# Nanobody substitutions against a bacterial multi-ubiquitin domain-containing protein

The target was a bacterial multi-ubiquitin domain-containing protein.

Target sequence: MSESNVFEAEDVSAAVQAGRPVRDHGPYSVLIGDEALRFVGAVINDPIVTGSQILALARIRNAVEHQVFQILVTGRLEEISPDESVDLRAAGVEKFIVFESDSSYRMLVNDQSLEWGARQISGATLKTLAGVDVNDFDVWEIIVGGKDNLIGNKEFVDLTKPGVERFATKRFEAHIVVNAKPKIVHSRSLSYRDLVELAFPGSPHPANTVYTIDYDNGPHEFPEGSVVDGQYVHVKEGMEFYVIVSDQS

Starting nanobody, numbered sequentially rather than by an antibody scheme: QVQLVESGGGLVQAGGSLRLSCAASGRISSFTKMAWFRRAPGKEREFVAAIRLSSDSTYYTDSVKGRFTISRDHAKNTVSLQMNSLRPEDTAVYYCAALRRRRLLPENVDSWGQGTRVTVSA

In silico complex, binder last:
Amino acid sequence: MSESNVFEAEDVSAAVQAGRPVRDHGPYSVLIGDEALRFVGAVINDPIVTGSQILALARIRNAVEHQVFQILVTGRLEEISPDESVDLRAAGVEKFIVFESDSSYRMLVNDQSLEWGARQISGATLKTLAGVDVNDFDVWEIIVGGKDNLIGNKEFVDLTKPGVERFATKRFEAHIVVNAKPKIVHSRSLSYRDLVELAFPGSPHPANTVYTIDYDNGPHEFPEGSVVDGQYVHVKEGMEFYVIVSDQS
Amino acid sequence: QVQLVESGGGLVQAGGSLRLSCAASGRISSFTKMAWFRRAPGKEREFVAAIRLSSDSTYYTDSVKGRFTISRDHAKNTVSLQMNSLRPEDTAVYYCAALRRRRLLPENVDSWGQGTRVTVSA
Repeated sequence: MSESNVFEAEDVSAAVQAGRPVRDHGPYSVLIGDEALRFVGAVINDPIVTGSQILALARIRNAVEHQVFQILVTGRLEEISPDESVDLRAAGVEKFIVFESDSSYRMLVNDQSLEWGARQISGATLKTLAGVDVNDFDVWEIIVGGKDNLIGNKEFVDLTKPGVERFATKRFEAHIVVNAKPKIVHSRSLSYRDLVELAFPGSPHPANTVYTIDYDNGPHEFPEGSVVDGQYVHVKEGMEFYVIVSDQS
Repeated sequence: QVQLVESGGGLVQAGGSLRLSCAASGRISSFTKMAWFRRAPGKEREFVAAIRLSSDSTYYTDSVKGRFTISRDHAKNTVSLQMNSLRPEDTAVYYCAALRRRRLLPENVDSWGQGTRVTVSA
């Protein structure tokens, strides 16, 4: 078995996410992003990186007006000063974020205190930092003595307000009815096969059996309709489904 | 509106120790750091020590490393500065500070305490 003389860059984010050791020698590919979590790959040979080197890879010349944060695989954010060193092989660093700011703000996400380098943060970003699926989870601002506020994926929360902003994620939940029986679902969409299983839980579903699926009380754009094999339907609170066997072969 | 109140200053002989305390009240939760600054006679305020409120990571000016320790009590919302092996050049008014800016400079401080005097005699 022959080996190539060309070494591909070690994908640091992928190694850390998989829980495998980061390779001892370069080159390394690291992800560098902004406050919108838009990441770009960059290559570095030395596993020992400084905040100044991350800024240089991001082509930032005015280091005084920028902050570098490392994102650990645990979801924690830690600021790296320009002279501070991080060993890619040992630190558990998944990604880096560069903020164009000189200030940071505290918040609680699922009871964990985090520091953020921008004045505001979106619901989608909060969920990403919490390590949950942006579409399968909701994020709520916790209001002591009041109703919690649902934060939409594109909605921003102002972190400059007095007090520490508290956020909690919860799996999306909708209450639907399938064949007159109440069901709770945790996905914003359901497939034909998902609906068959909800209607007939634990029953055999022979591949050659055809089901007719109709619904009403659906989303505004599609308040009623049918679902065929290979299709998905968007879930709405209170949606009603009718699933029957329509063909036997 | 953050209120910072220092205590623990006084007169001490060189080689001695003092513990400064800063009680914080009001809305300190939006700040990311608490710090100590000092002003020696005839000089400008200078950074001494800081602690990050999210991680408890600590920072020190070079002249105090190994002698001073910043810490905090999460339950009481207090920050302390243990000052050991004190020298006459440590004589200053010590100020508690709260800030959210990265650079630990007096002009970046969002709220100051009133100060507590430390005098180190030869």

All structures, and all verdicts on whether a substitution helped, hurt or preserved binding, were computed rather than measured.

## S29->E + S54->H

S29->E + S54->H in the binder was a predicted loss for binding. In the starting design, S29 in CDR1 hydrogen-bonded to the backbone of target G163 and V164, while S54 in CDR2 only grazed target R106, S113 and E115. The mutant could not be placed reliably, so neither substitution could be singled out. The starting design remained the incumbent.

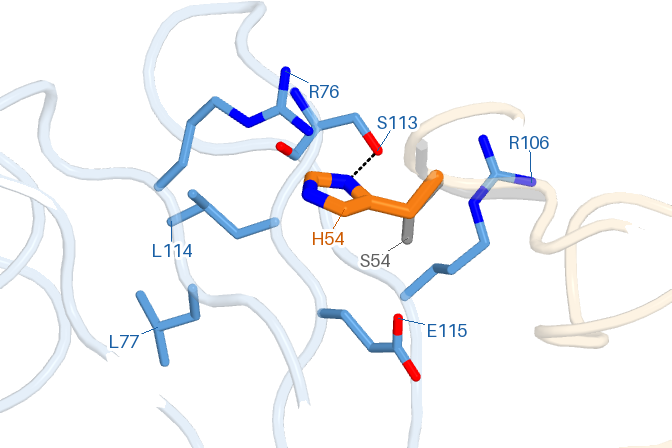
S54->H near target R106, S113 and E115, with the old side chain gray, the new one orange and target residues blue. The close-ups each come from a single predicted structure, whose polar contacts are dashed; the discussion ignores those that don't recur across predictions.

## S29->F + R52->Q + R102->V

S29->F + R52->Q + R102->V was expected to be highly detrimental to binding relative to the incumbent. Binder R52 had formed salt bridges with target E79 and E115, and binder R102 had hydrogen-bonded to the backbone of target V64. No dependable complex emerged, though removing positive charge beside an acidic surface plausibly contributed. The mutant was dropped.

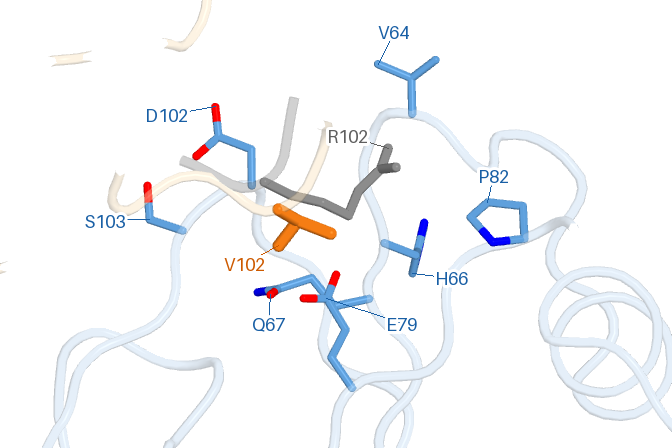
R102->V with target V64, Q67, E79 and D102.

## S29->N + R100->N

S29->N + R100->N was predicted to strengthen binding, and the mutant became the incumbent. Binder N29 gave up the serine's hydrogen bonds and made no lasting contact. In CDR3, N100 kept the backbone hydrogen bond to target S104 but lacked the arginine's packing against target S103. These contacts did not explain the gain.

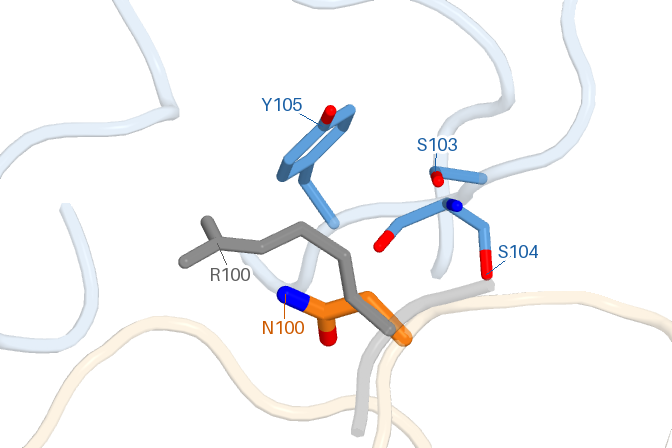
R100->N beside target S103, S104 and Y105.

## S54->V

S54->V made the modelled binder stickier toward the target and was carried forward. In the incumbent, the serine hydrogen-bonded to target S113 and lay against S113 and L114. Valine traded that bond for broader packing across target R106, S113, L114 and E115, and its backbone hydrogen-bonded to target R76. Binder S55 also settled against target E78. A compact nonpolar side chain seemed to suit this strand surface.

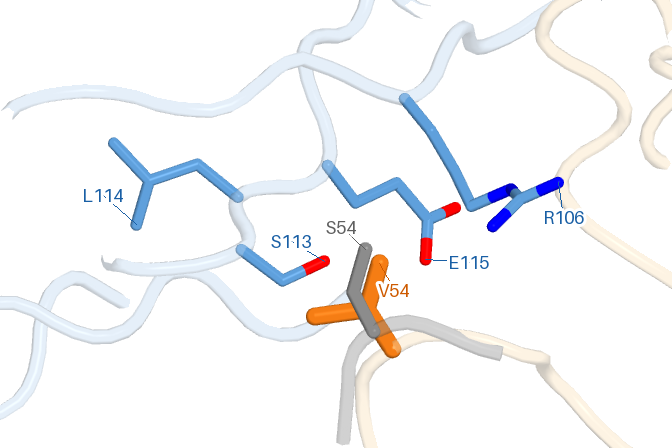
S54->V with target R106, S113, L114 and E115.

## S55->Y

Taken on its own, S55->Y appeared binding-neutral in the predictions, and the incumbent stayed. Tyrosine kept the serine's contact with target E78 and also reached target R76, but binder V54 lost its backbone hydrogen bond to R76. The added packing and the lost bond may have cancelled out.

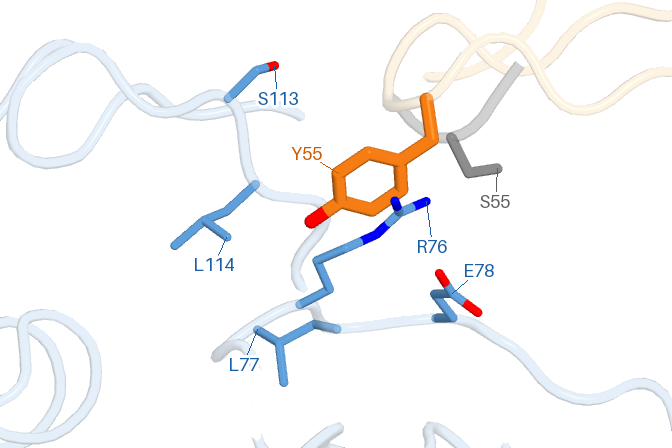
S55->Y near target R76, L77 and E78.

## T32->V + R52->Y + R101->N

T32->V + R52->Y + R101->N was a large predicted loss and was not kept. It removed the binder T32 hydroxyl that bonded to target S104, along with the charges that paired binder R52 with target E79 and E115 and binder R101 with target D102. Losing this polar network probably mattered, but the mutant gave no trustworthy structure to confirm it.

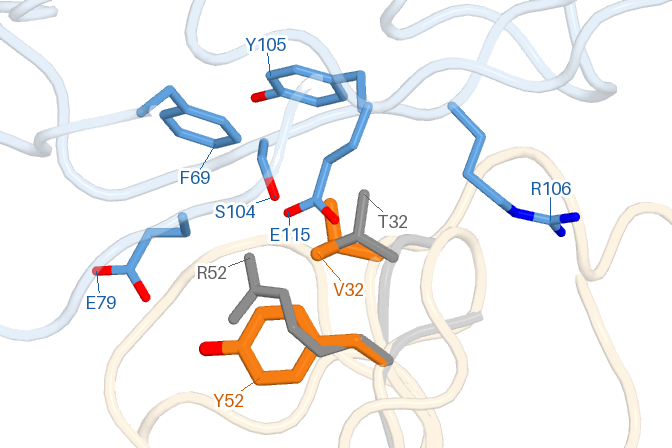
R52->Y and T32->V laid onto the earlier design's pose, near target E79, S104 and E115.

## N29->S + T32->V + R52->Q

N29->S + T32->V + R52->Q was expected to be very harmful to binding, so the incumbent stood. Binder S29 regained a backbone hydrogen bond to target R106. Binder V32, similar in shape to threonine, preserved the packing but lost the hydrogen bond to target S104. Binder Q52 hydrogen-bonded to target E115 in place of the salt bridges, and binder V54 lost its bond to target R76. The polar losses likely dominated, although their individual shares were unresolved.

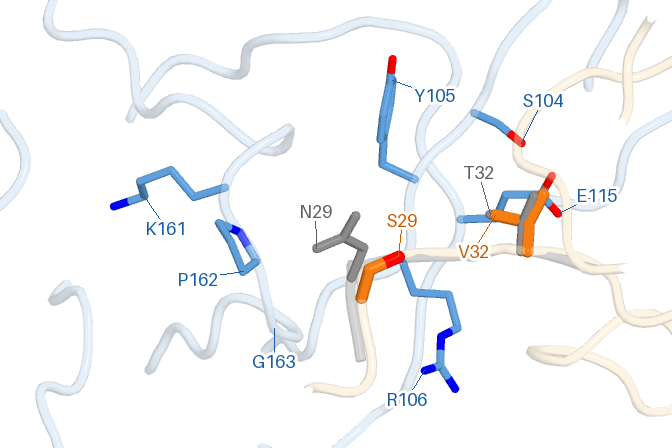
T32->V and N29->S with target S104, R106, E115 and G163.

## I28->T

I28->T was predicted to leave binding about the same, and isoleucine was retained. Both residues made the same backbone-to-backbone hydrogen bond with target G163, which probably explained why the side chain mattered little.

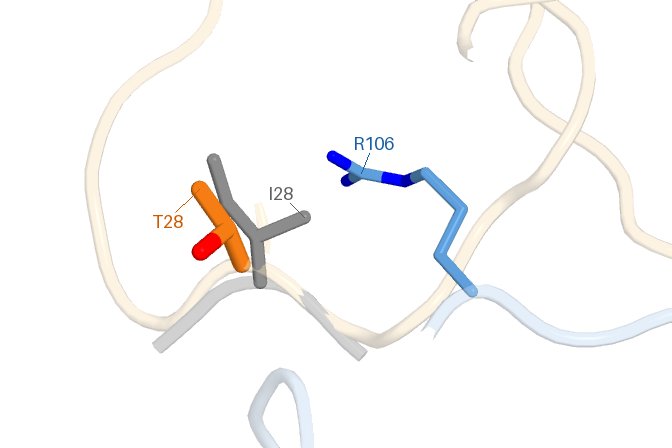
I28->T with target R106.

## T32->S + N100->Q

T32->S + N100->Q left the modelled binder far less sticky and was discarded. Binder T32 had nestled against target S104, Y105 and E115, while binder N100 bonded to the S104 backbone and touched Y105. Serine removed a methyl group and glutamine added a methylene, so close fit may have mattered here. The mutant's position on the target was too uncertain to say more.

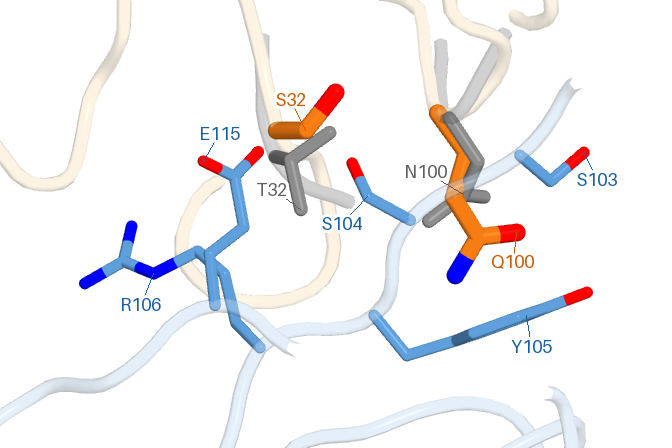
T32->S and N100->Q near target S104, Y105 and E115.

## N100->R

By itself, N100->R appeared to disfavor binding in the predictions, and the incumbent kept asparagine. Arginine preserved the backbone pairing with target S104 and lay against target S103 and Y105, but lost the asparagine's additional hydrogen bond to the S104 backbone. That bond may have been worth more than the extra packing, suggesting that R100->N had contributed to the earlier gain.

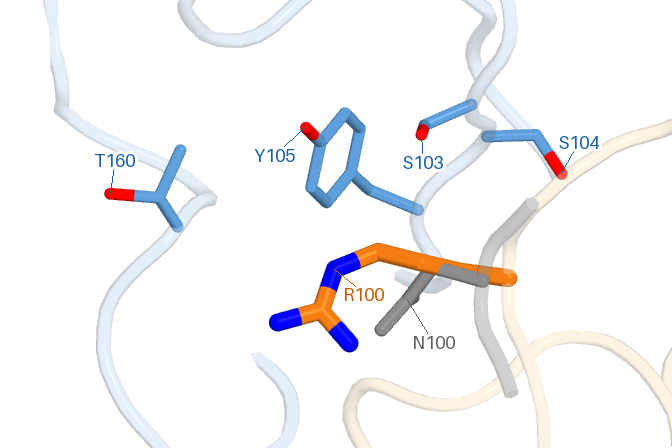
N100->R beside target S103, S104 and Y105.

## N100->R + R101->K + D110->E

N100->R + R101->K + D110->E was a computed gain for binding, and this mutant became the incumbent. Binder R100 kept the backbone pairing with target S104 and the contact with Y105, while binder K101 preserved the salt bridge to target D102. Binder position 110 made no persistent contact before or after, and binder T32 gained packing against target R106. Since N100->R alone had been unfavorable, one or both accompanying substitutions presumably compensated, but the contacts did not show how.

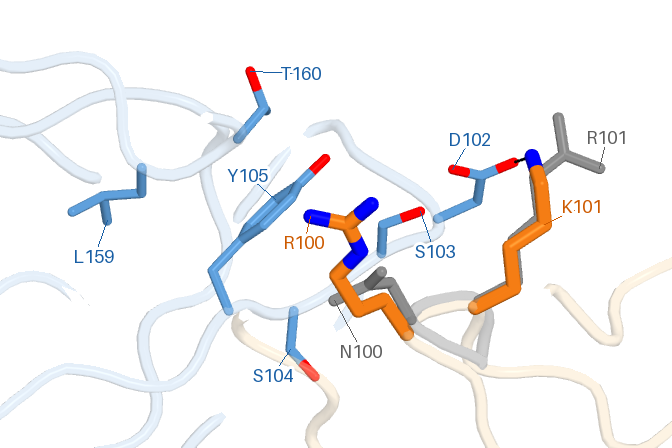
N100->R and R101->K with target D102, S104 and Y105.

## S30->G

S30->G was expected to be strongly detrimental relative to the incumbent and was rejected. Glycine retained the backbone pairing with target R106 but lost the serine's packing against target Y105 and R106 and its hydrogen bond to the target L159 backbone. Binder R27 also left target P162, and binder R72 came close to the like-charged target R106. The serine side chain probably helped hold CDR1 in place.

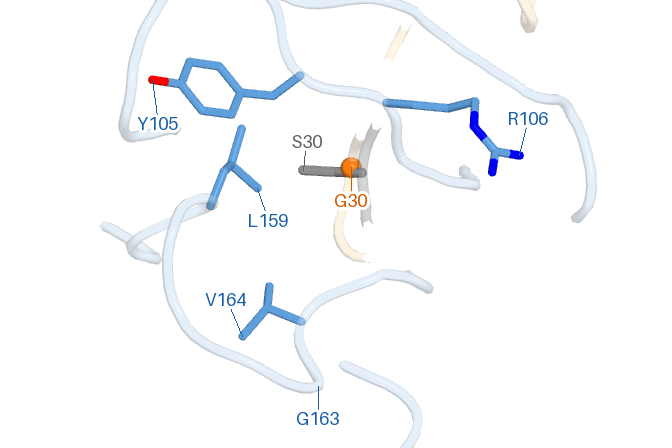
S30->G near target Y105, R106 and L159.

## R102->Y

R102->Y was predicted to weaken binding greatly, and arginine stayed. Tyrosine lost the hydrogen bond to the target V64 backbone, yet it packed widely, including against target H66, Q67, E79 and P82, and bonded to the backbone of target V68 and I80. Meanwhile, CDR1 made some new contacts, but binder S30 lost its backbone pairing with target R106 and its packing against Y105 and R106. That disruption, perhaps with the lost positive charge, seemed to outweigh the larger local footprint.

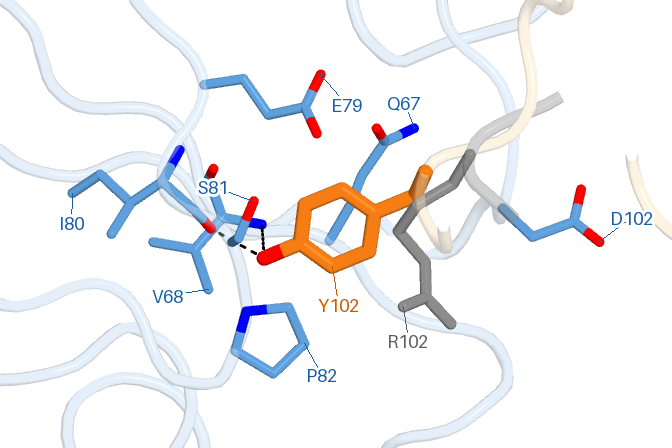
R102->Y with target Q67, V68, E79, I80 and P82.

## V54->N

V54->N rendered the binder much less sticky in the model, so valine was kept. Asparagine added hydrogen bonds to target S113 and the L114 backbone and retained most of the packing, except against target R106. Those bonds may not have repaid the cost of stripping water from an amide, consistent with valine also outperforming the polar serine.

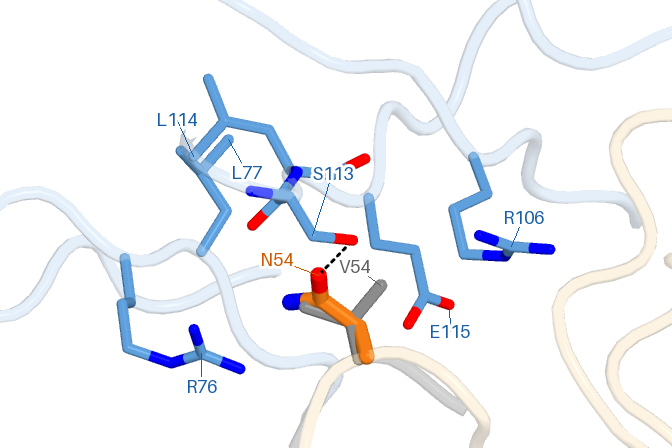
V54->N near target R106, S113, L114 and E115.

## R52->F + S55->F

Taken as a pair, R52->F + S55->F appeared to disfavor predicted binding heavily, leaving the incumbent in place. Binder S55 had rested against target E78, and phenylalanine could not replace the salt bridges from binder R52 to target E79 and E115. No reliable arrangement was found. Because position 55 had earlier tolerated tyrosine, R52->F was the likelier cause.

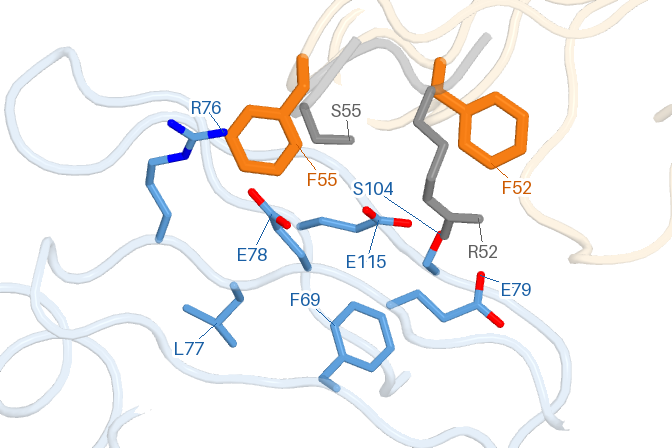
S55->F and R52->F with target R76, E78, E79 and E115.

## T32->Q

T32->Q was a large computed loss for binding and was not adopted. Threonine had hydrogen-bonded to target S104 while fitting among S104, Y105, R106 and E115. The longer glutamine may not have fitted that space, although the mutant yielded no credible complex to inspect.

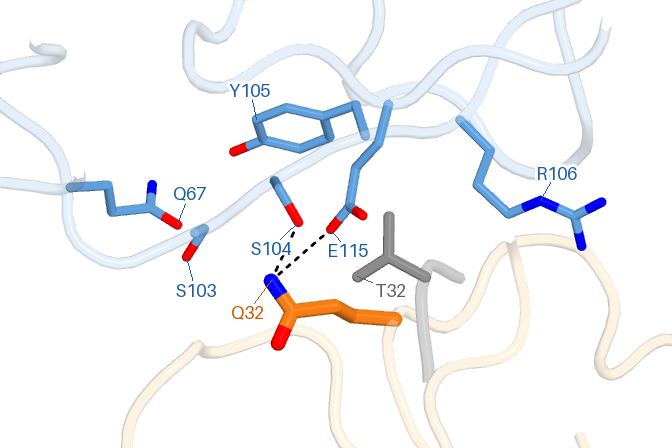
T32->Q among target S104, Y105, R106 and E115.

## S30->K + R102->D

S30->K + R102->D was expected to damage binding severely, and the incumbent was retained. Binder K30 reached target G163 and formed a salt bridge with target E165, but gave up the serine's contacts with target Y105, R106 and L159. The aspartate at binder position 102 kept its backbone pairing but lost the bond to target V64 and placed negative charge near target E79. Either change could have been costly.

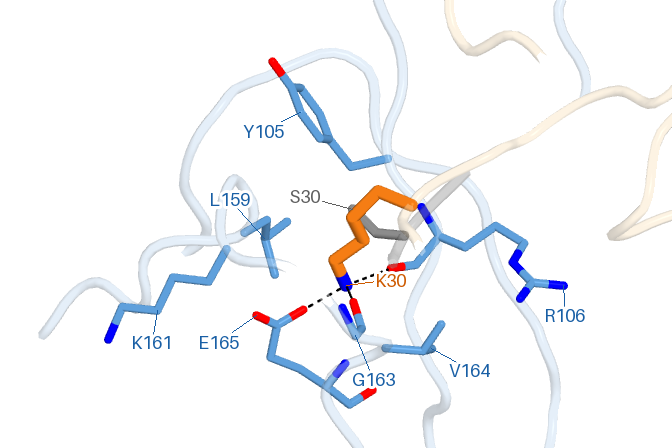
S30->K near target R106, G163 and E165.

## The overall best design and what the target favored

The best design carried S29->N + S54->V + R101->K + D110->E, with position 100 back at arginine. It was predicted to bind far better than the start, and its interface was modelled with confidence.

Final sequence: QVQLVESGGGLVQAGGSLRLSCAASGRINSFTKMAWFRRAPGKEREFVAAIRLVSDSTYYTDSVKGRFTISRDHAKNTVSLQMNSLRPEDTAVYYCAALRKRRLLPENVESWGQGTRVTVSA

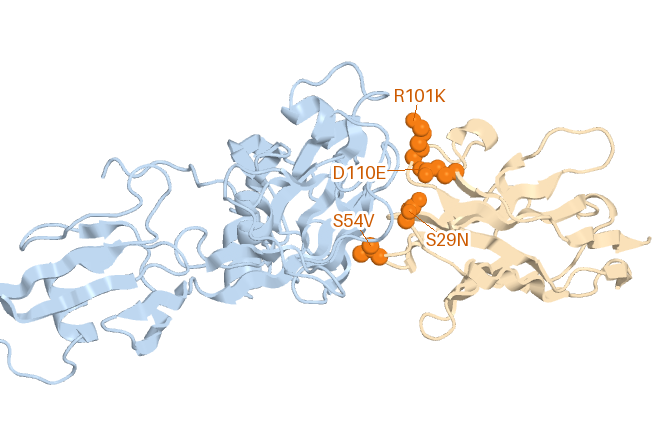
The final complex, with the target pale blue, the binder pale orange and side chains that differ from the start as orange spheres.

The predictions favored a binder that gripped target D102, S104 and R106 through backbone hydrogen bonds from binder positions 30, 31, 100 and 102. Small hydroxyl-bearing side chains, serine at 30 and threonine at 32, suited this stretch. Positive residues suited the acidic surroundings: binder R52 facing target E79 and E115, lysine or arginine at 101 facing target D102, and binder R102 reaching the target V64 backbone. Position 54 did best with compact, nonpolar valine against target R106 and S113 to E115.

Binder positions 28 and 55 tolerated the substitutions tried alone, and the preference at 100 depended on the accompanying changes. The predictions argued against glycine at 30, a longer side chain at 32, polar residues at 54, tyrosine at 102, and combinations that removed the charge at 52 or 102. Added contacts did not rescue mutants in which position 30 lost its hold on target Y105 and R106.